Mutating a minibinder against a Bacillota phosphocarrier protein

The target was a phosphocarrier protein from Bacillota, or possibly one domain of it, with this sequence: MKEEVFKVALETGLHARPAGILVKAAGAFKSRIELSAHGRTAPAKSIVGIMGLGAEKGDEVTVKAEGPDEEQAVKAMGAYLTGEKQ

Its binding site lay mostly on helices, with some neighbouring loop residues. The starting design was a 91-residue minibinder: MKKKQQTQQATRRIIELIRKLARILAKYDPEYGELFEAAVEEAPDDVQRIVQLLRKDIERFIRQRPPNLTQQEEQEIQQLLQEAEEVARQQ

Co-folded model of the target and the binder:
């Protein structure tokens, strides 16, 4: 299990469009991936769940992955949250 | 039961309204419209939550305004969203 906290750098936060990009990227991994913010937790592969986190710019999001590619999964999710990938 | 039938009718109405919103938004951002469709497909029984989430996202979309979004289209988007919220509130 790999877990890391990232600060959201997306100007608009994790709204529908960035959330859709993140969910699609999560689909490339075999690991079970969860994101947590504001006391809420959602599967990284759930568009409704990710939008429902309410993560805004500057918020901390915890990424937790468990599986064969868990380190790569956490790194990839963090890259999207911090704005390094789109 | 009448409650179950009324809930199913409200759900179908909310889905129709979300799809109308998606078609308008897709004129300016096709992928944004597709995300609304995907949300409804993922959780058709949770459309009330979807409507709440869409309000905030649509307001962000309008604030970042595509160059060709007309005032009439903005009003139509708001009216559709208000109707969806009203139907959802009555559940």
């Amino acid at each position: 299990m790999k877990e890391e906290v990232f600060k959201v750098a997306l100007e608009t936060g994790l709204h529908a469009r960035p959330a859709g990009i993140l969910v699609k990227a999560a689909g490339a991994f075999k690991s079970r991936i969860e994101l947590s913010a504001h006391g809420r937790t959602a599967p990284a592969k759930s568009i409704v769940g990710i939008m429902g986190l309410g993560a805004e710019k500057g918020d901390e999001v915890t990424v937790k992955a468990e599986g064969p590619d868990e380190e790569q999964a956490v790194k990839a999710m963090g890259a999207y949250l911090t704005g390094e990938k789109q | 039961m009448k409650k179950k039938q009324q809930t199913q009718q409200a759900t179908r109405r909310i889905i129709e309204l979300i799809r109308k919103l998606a078609r308008i938004l897709a004129k300016y951002d096709p992928e944004y419209g597709e995300l609304f469709e995907a949300a409804v497909e993922e959780a058709p029984d949770d459309v009330q939550r979807i409507v709440q989430l869409l309000r905030k996202d649509i307001e962000r979309f309008i604030r970042q305004r595509p160059p060709n979004l007309t005032q009439q289209e903005e009003q139509e988007i708001q009216q559709l969203l208000q109707e969806a919220e009203e139907v959802a509130r009555q559940q």

Every structure and effect reported here came from computational prediction rather than measurement. Each variant was made from the parent, the best design at that point, and compared with it. Residues belong to the binder unless marked as the target's.

At the start, loop residue D29 and helix 2 residue E31 formed salt bridges with target R17. Further along helix 2, E42 hydrogen-bonded to target S46 and the backbone of target I47 and V48. On helix 3, D57 hydrogen-bonded to target H15 and the backbone of target A16.

The first variant, F36I in helix 2 with D57E in helix 3, was predicted to leave the binder about as able to bind the target as before. Neither residue at position 36 made a lasting contact. E57 kept the carboxylate and hydrogen bonds of the aspartate, and its longer side chain also reached target M51, without evident benefit. The starting design remained the parent.

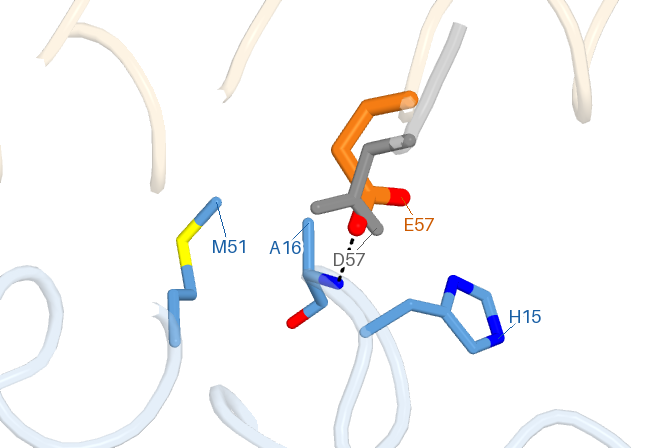
D57E beside target H15, A16 and M51, with the old side chain gray, the new one orange and target residues blue. Only one of the repeated predictions is pictured each time, with dashes for its possible hydrogen bonds; the text goes by what most predictions agree on, which may be fewer bonds.

The computed verdict on Y32L, in helix 2, was greatly improved binding. The tyrosine had rested against target A16, whereas the leucine only grazed target A16 and R17. Elsewhere, K56 gained contact with target H15. Since leucine itself touched so little, the benefit may have come from removing a bulky ring that hindered the fit. This variant became the parent.

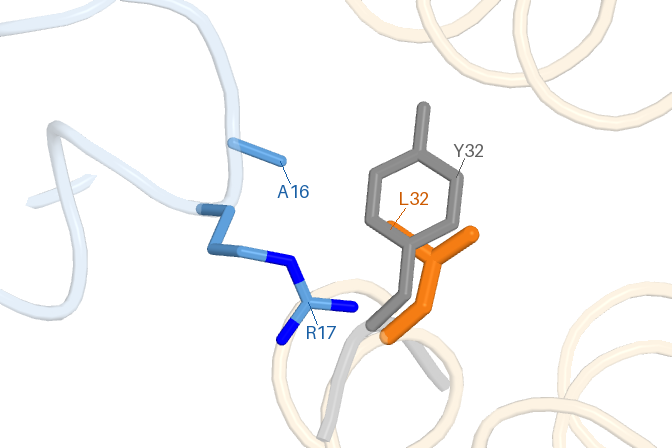
Y32L with target A16 and R17.

Once L35K, I50L, L53F and R60M were introduced, the binder was predicted to bind far more loosely. In the parent, L35 lay against target A16, R17 and I47. On helix 3, I50 met target V48, L53 met target M51 and G52, and R60 met target T12. The variant could not be placed reliably on the target and was dropped. A lysine charge on a largely nonpolar patch was one possible cause among the four mutations.

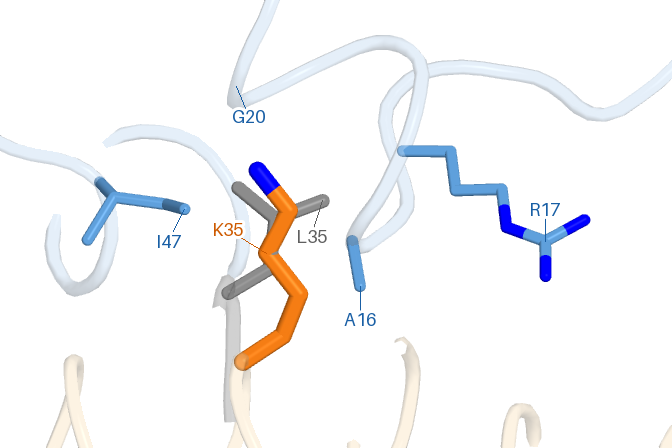
L35K with target A16, R17, G20 and I47.

The D29S variant bound much less tightly than the parent in the prediction. Serine made no steady contact in place of the loop's salt bridge to target R17. L35 also lost target R17 while gaining target M51, and R60 gained target H15. The charge pair with the arginine appeared to be an anchor that a neutral hydroxyl could not replace, and D29 stayed.

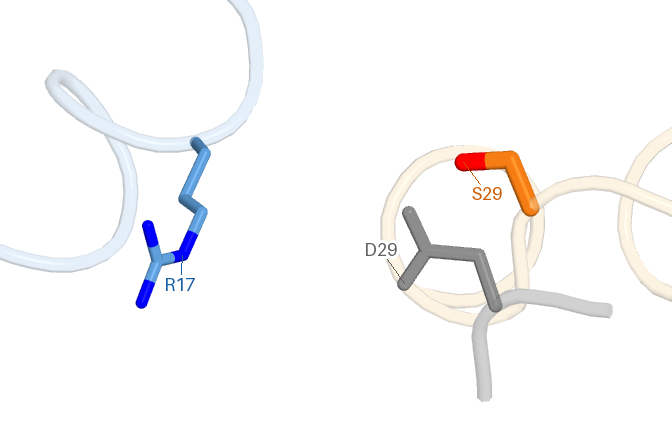
D29S with target R17.

Modelled binding moved sharply downward after D29S, E31Y, D57N and R60Y. These mutations removed both acidic partners of target R17, neutralised the aspartate at target H15 and A16, and replaced the arginine touching target T12. No dependable binding arrangement emerged, and the parent was kept. D29S had been costly alone, so the harm done by the others could not be judged.

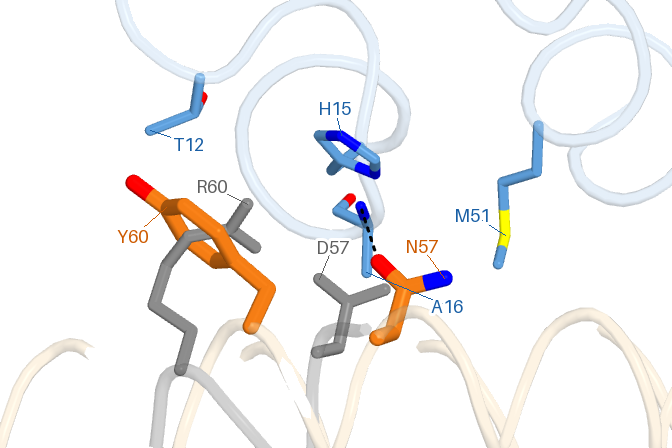
D57N and R60Y with target T12, H15, A16 and M51.

Helix 2 was altered by L35A and A38M, and the binder's predicted grip tightened. The small A35 kept only target A16 among the leucine's partners, while M38 reached target G20, V23 and I47 from a previously unengaged position. E34 gained a salt bridge to target K24, E31 met target I21 and L32 settled against target R17, although L53 left target G52. Moving bulk one turn along the helix plausibly let flexible methionine cover the shallow surface around the target's glycine. Both mutations entered the parent, their separate effects unknown.

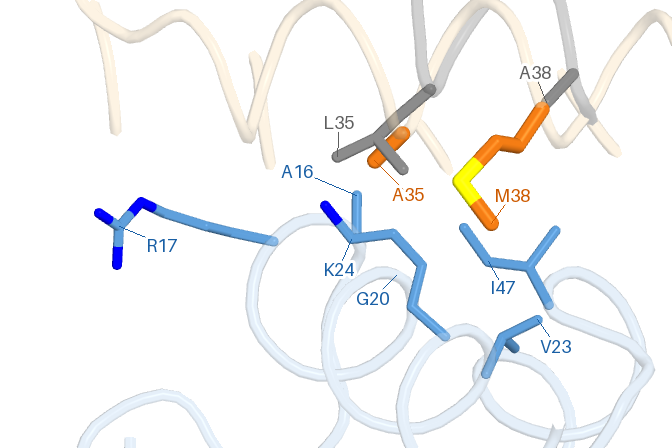
L35A and A38M with target A16, R17, G20, V23, K24 and I47.

The variant with L32V and E34N was expected to bind about as well as the parent. Valine still lay against target R17, but N34 lost the salt bridge to target K24 and only brushed it. E31 switched its salt bridge from target R17 to target K24, which may have compensated. Neither mutation was kept.

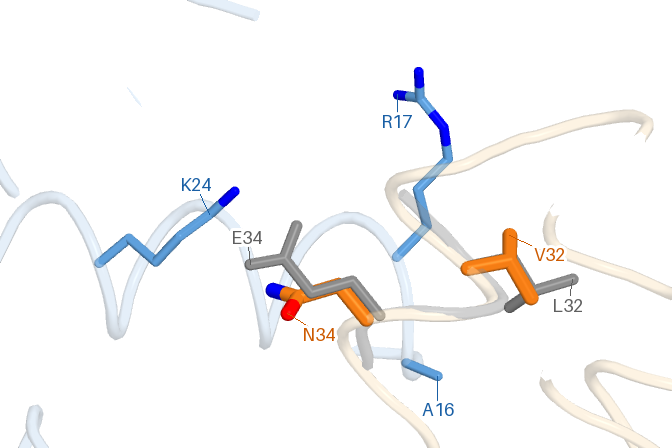
L32V and E34N with target A16, R17 and K24.

For F36Y with A39E, both in helix 2, the predicted verdict was greatly reduced binding. F36 had contacted target A16, and A39 had sat just within reach of target I47 and V48. The variant had no reliable placement and was discarded. Glutamate may have pushed a charge against those hydrophobic side chains, though the added tyrosine hydroxyl could also have mattered.

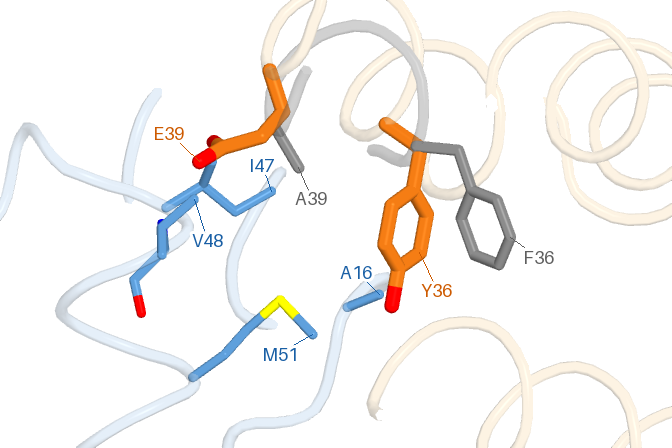
A39E and F36Y, laid onto the parent's pose, with target A16, I47, V48 and M51.

With E31D, L53E, L54Y and D57E in place, the modelled binder held the target far more loosely. D31 and E57 preserved the contacts of the acids they replaced. In contrast, both leucines had lain against target M51, and now E53 only skimmed target H15 while Y54 had no steady partner. I50 also lost target V48. The loss of this hydrophobic patch on helix 3 seemed the likeliest cause, and the parent stood.

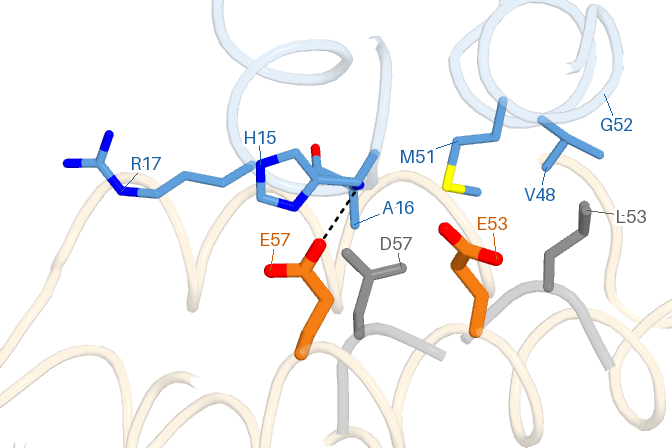
D57E and L53E with target H15, A16, R17, V48, M51 and G52.

The L32E variant was computed to bind about as tightly as the parent. Glutamate traded the leucine's packing against target R17 for glancing contact with target H15, A16 and R17, and formed no salt bridge. Position 32 thus seemed not to need a hydrophobic side chain, although L32 was retained.

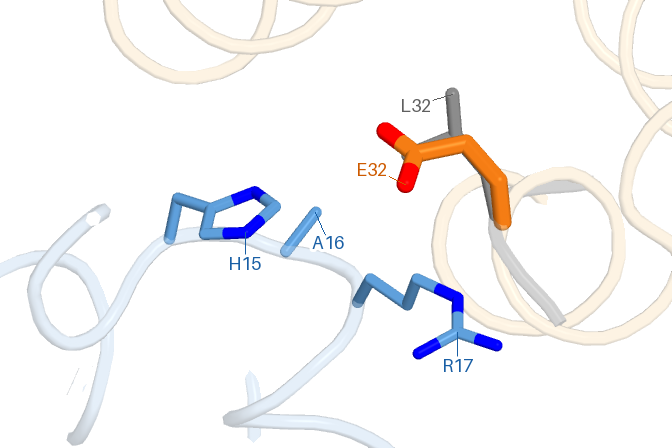
L32E with target H15, A16 and R17.

After D57H, predicted binding fell steeply. Histidine still touched target H15 and A16 and hydrogen-bonded to the latter's backbone. L32 lost target R17 and R60 lost target T12, while new contacts formed with target I47, V48 and M51. The contacts did not readily explain so large a fall, but a carboxylate may accept the backbone hydrogen bond better than a mostly neutral ring. D57 stayed.

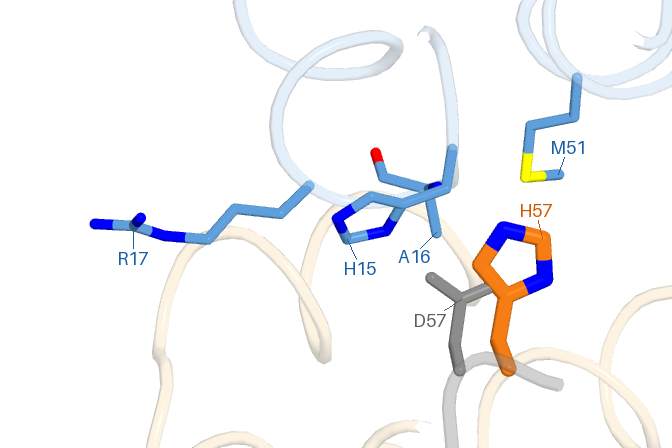
D57H with target H15, A16, R17 and M51.

The binder was changed by L32Q, A35I, E42Y and D57W, and its computed grip loosened greatly. No trustworthy complex was obtained. L32 and A35 had touched target R17 and A16 respectively, while E42 and D57 had both bonded to the target's backbone. Aromatic rings probably could not reproduce those carboxylate interactions, but no mutation was isolated, and all were dropped.

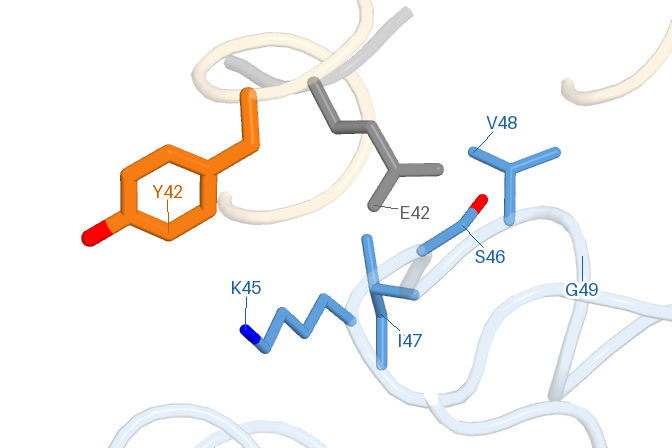
E42Y with target K45, S46, I47, V48 and G49.

The combination of D29G, E34K, A35Q and F36Y was predicted to leave the binder much less able to bind. The salt bridges from D29 to target R17 and from E34 to target K24 both disappeared. Q35 spread over target A16, R17 and I47, Y36 shifted from target A16 to target M51, and M38 lost target G20. The new packing apparently could not make up for the missing charge pairs, and the parent was kept.

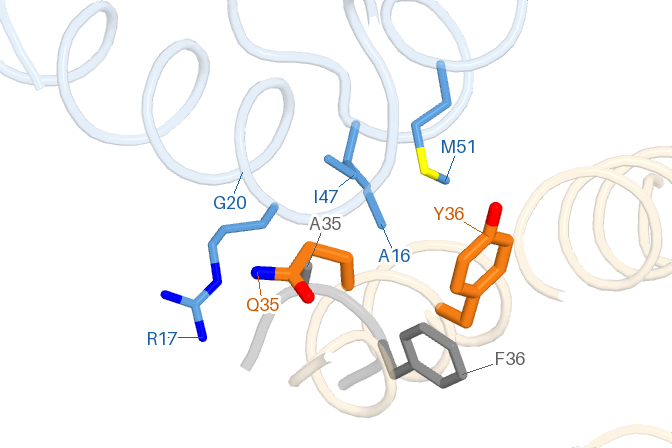
A35Q and F36Y with target A16, R17, G20, I47 and M51.

The modelled verdict on D57F was much weaker binding. Phenylalanine covered target H15 and A16 and reached target M51, but its ring could not accept the backbone hydrogen bond. L32 also lost target R17, and M38 lost target G20. Nonpolar contact seemed a poor substitute for the aspartate, which was retained.

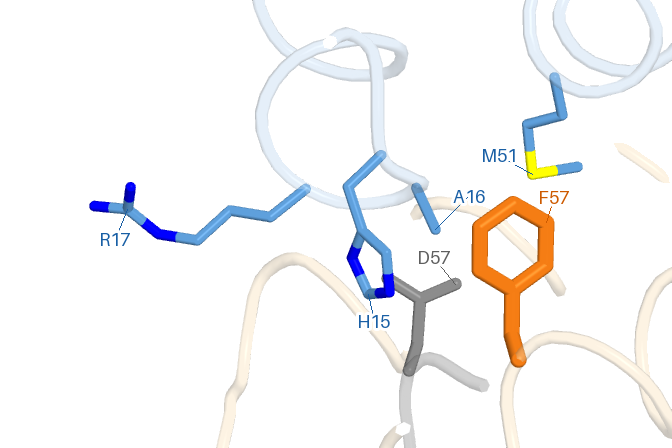
D57F with target H15, A16, R17 and M51.

Once L32E, M38F, E42I and R60Q were made, the binder was expected to bind far more loosely, and its position on the target became uncertain. In the parent, L32 touched target R17, M38 covered target G20, V23 and I47, and R60 met target T12. Isoleucine could not supply the hydrogen bonds from E42 to target S46 and the backbone of target I47 and V48, and a rigid ring may have fitted less well than methionine. L32E alone had made little difference, which pointed toward the other three mutations without singling one out. None was kept.

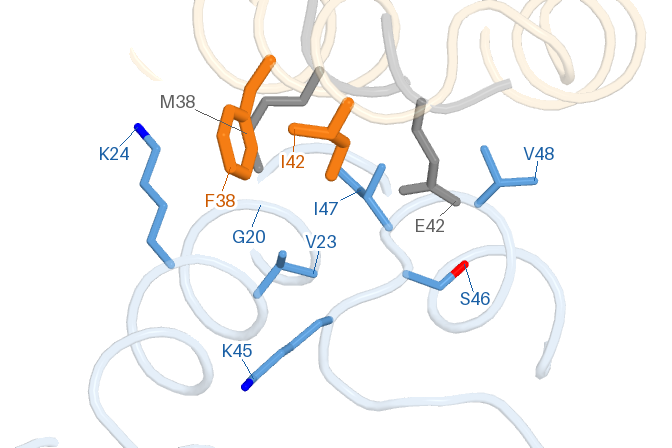
E42I and M38F with target G20, V23, K24, K45, S46, I47 and V48.

The variant carrying E34P and D57L bound much less tightly than the parent in the prediction. P34 gave up the salt bridge to target K24, and L57 lost target A16 and scarcely reached target H15. The bridge from D29 to target R17 also broke, while contacts grew around target I47 and V48, suggesting that the binder had shifted toward that end of the site. Neither mutation was carried forward.

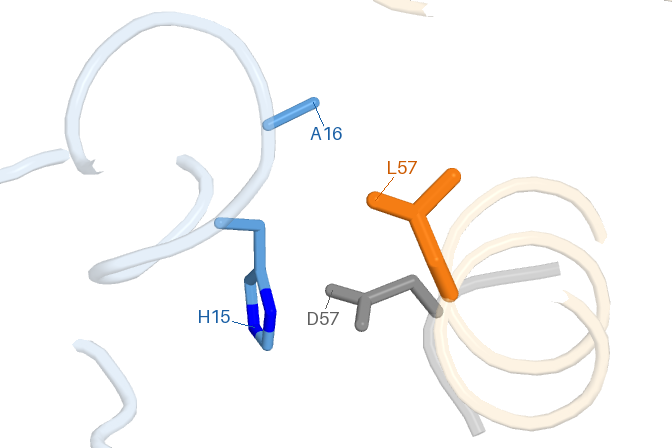
D57L with target H15 and A16, the parent laid onto the variant's pose.

Computed binding stayed about level after E34S and A35P. S34 replaced the salt bridge to target K24 with a hydrogen bond, and E31 again moved its bridge from target R17 to that lysine. P35 kept target A16 and added target I47. Proline often disturbs helices, but its compact ring may have fitted this early part of helix 2. The parent was unchanged.

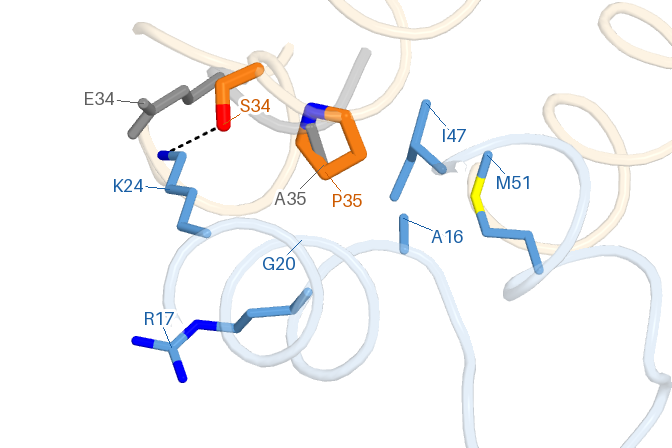
A35P and E34S with target A16, R17, G20, K24, I47 and M51.

The binder was altered by K20R, E31P, K56G and N68G, and its modelled grip tightened. Position 20 in helix 1 and position 68 in a loop had no steady target contact before or after. P31 still lay against target R17 but lost the salt bridge and the contact with target I21, and G56 gave up the lysine's contact with target H15. These losses did not explain the gain. Proline might have steadied the start of helix 2, but its effect was not isolated. All four mutations passed into the parent.

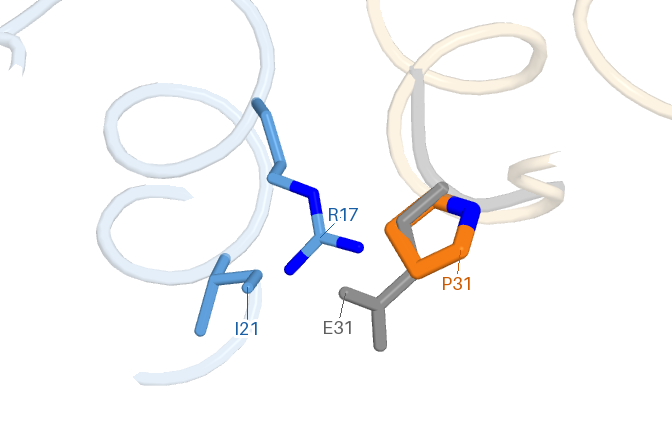
E31P with target R17 and I21.

The D57S variant was predicted to leave the binder far less able to bind the target. Serine kept the hydrogen bond to the backbone of target A16 but lost the one to target H15, along with the packing against both residues. R60 picked up a hydrogen bond to target H15 without rescuing the result. A small neutral side chain appeared insufficient here, and D57 stayed.

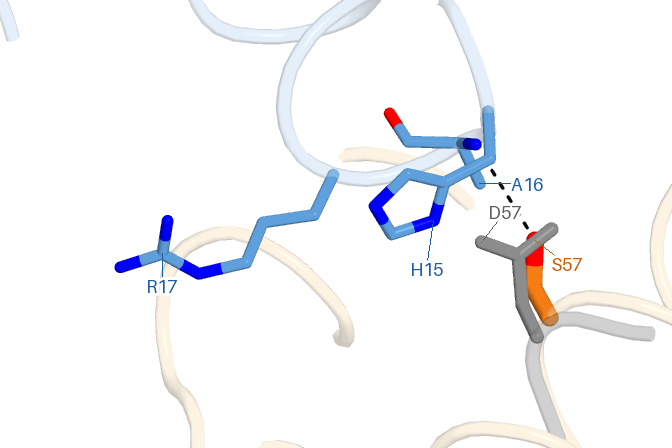
D57S with target H15, A16 and R17.

The best design overall carried K20R, E31P, Y32L, L35A, A38M, K56G and N68G. It had a confidently modelled interface and was predicted to bind far better than the start. Its sequence was: MKKKQQTQQATRRIIELIRRLARILAKYDPPLGEAFEMAVEEAPDDVQRIVQLLRGDIERFIRQRPPGLTQQEEQEIQQLLQEAEEVARQQ

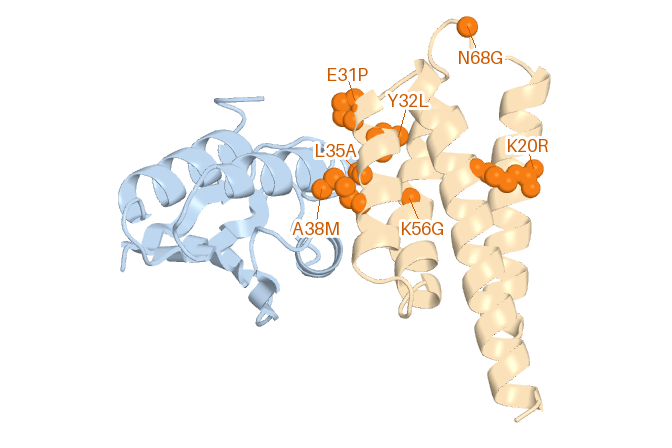
The whole final complex, with the target pale blue, the binder pale orange and side chains that differ from the start as orange spheres.

The predictions favored a binder with acidic anchors around a modest hydrophobic patch. The clearest anchors were D29, paired with target R17, and D57, bonded to target H15 and the backbone of target A16. Glutamate appeared tolerable at 57, whereas histidine, phenylalanine and serine were each very costly. E42, at target S46 and the backbone of target I47 and V48, looked like a third anchor, though it was only mutated alongside other positions. The salt bridges from positions 31 and 34 seemed more dispensable.

Between the anchors, the predictions favored a compact residue at 35 together with methionine at 38 over target G20, V23 and I47, and nonpolar side chains at 50, 53 and 54 against target V48 and M51. Position 32 did much better with leucine than tyrosine, and also accepted valine or glutamate. The predictions argued against removing the carboxylate anchors and, less certainly because the mutations came in groups, against placing charges at 35, 39 or 53, facing the target's nonpolar surface.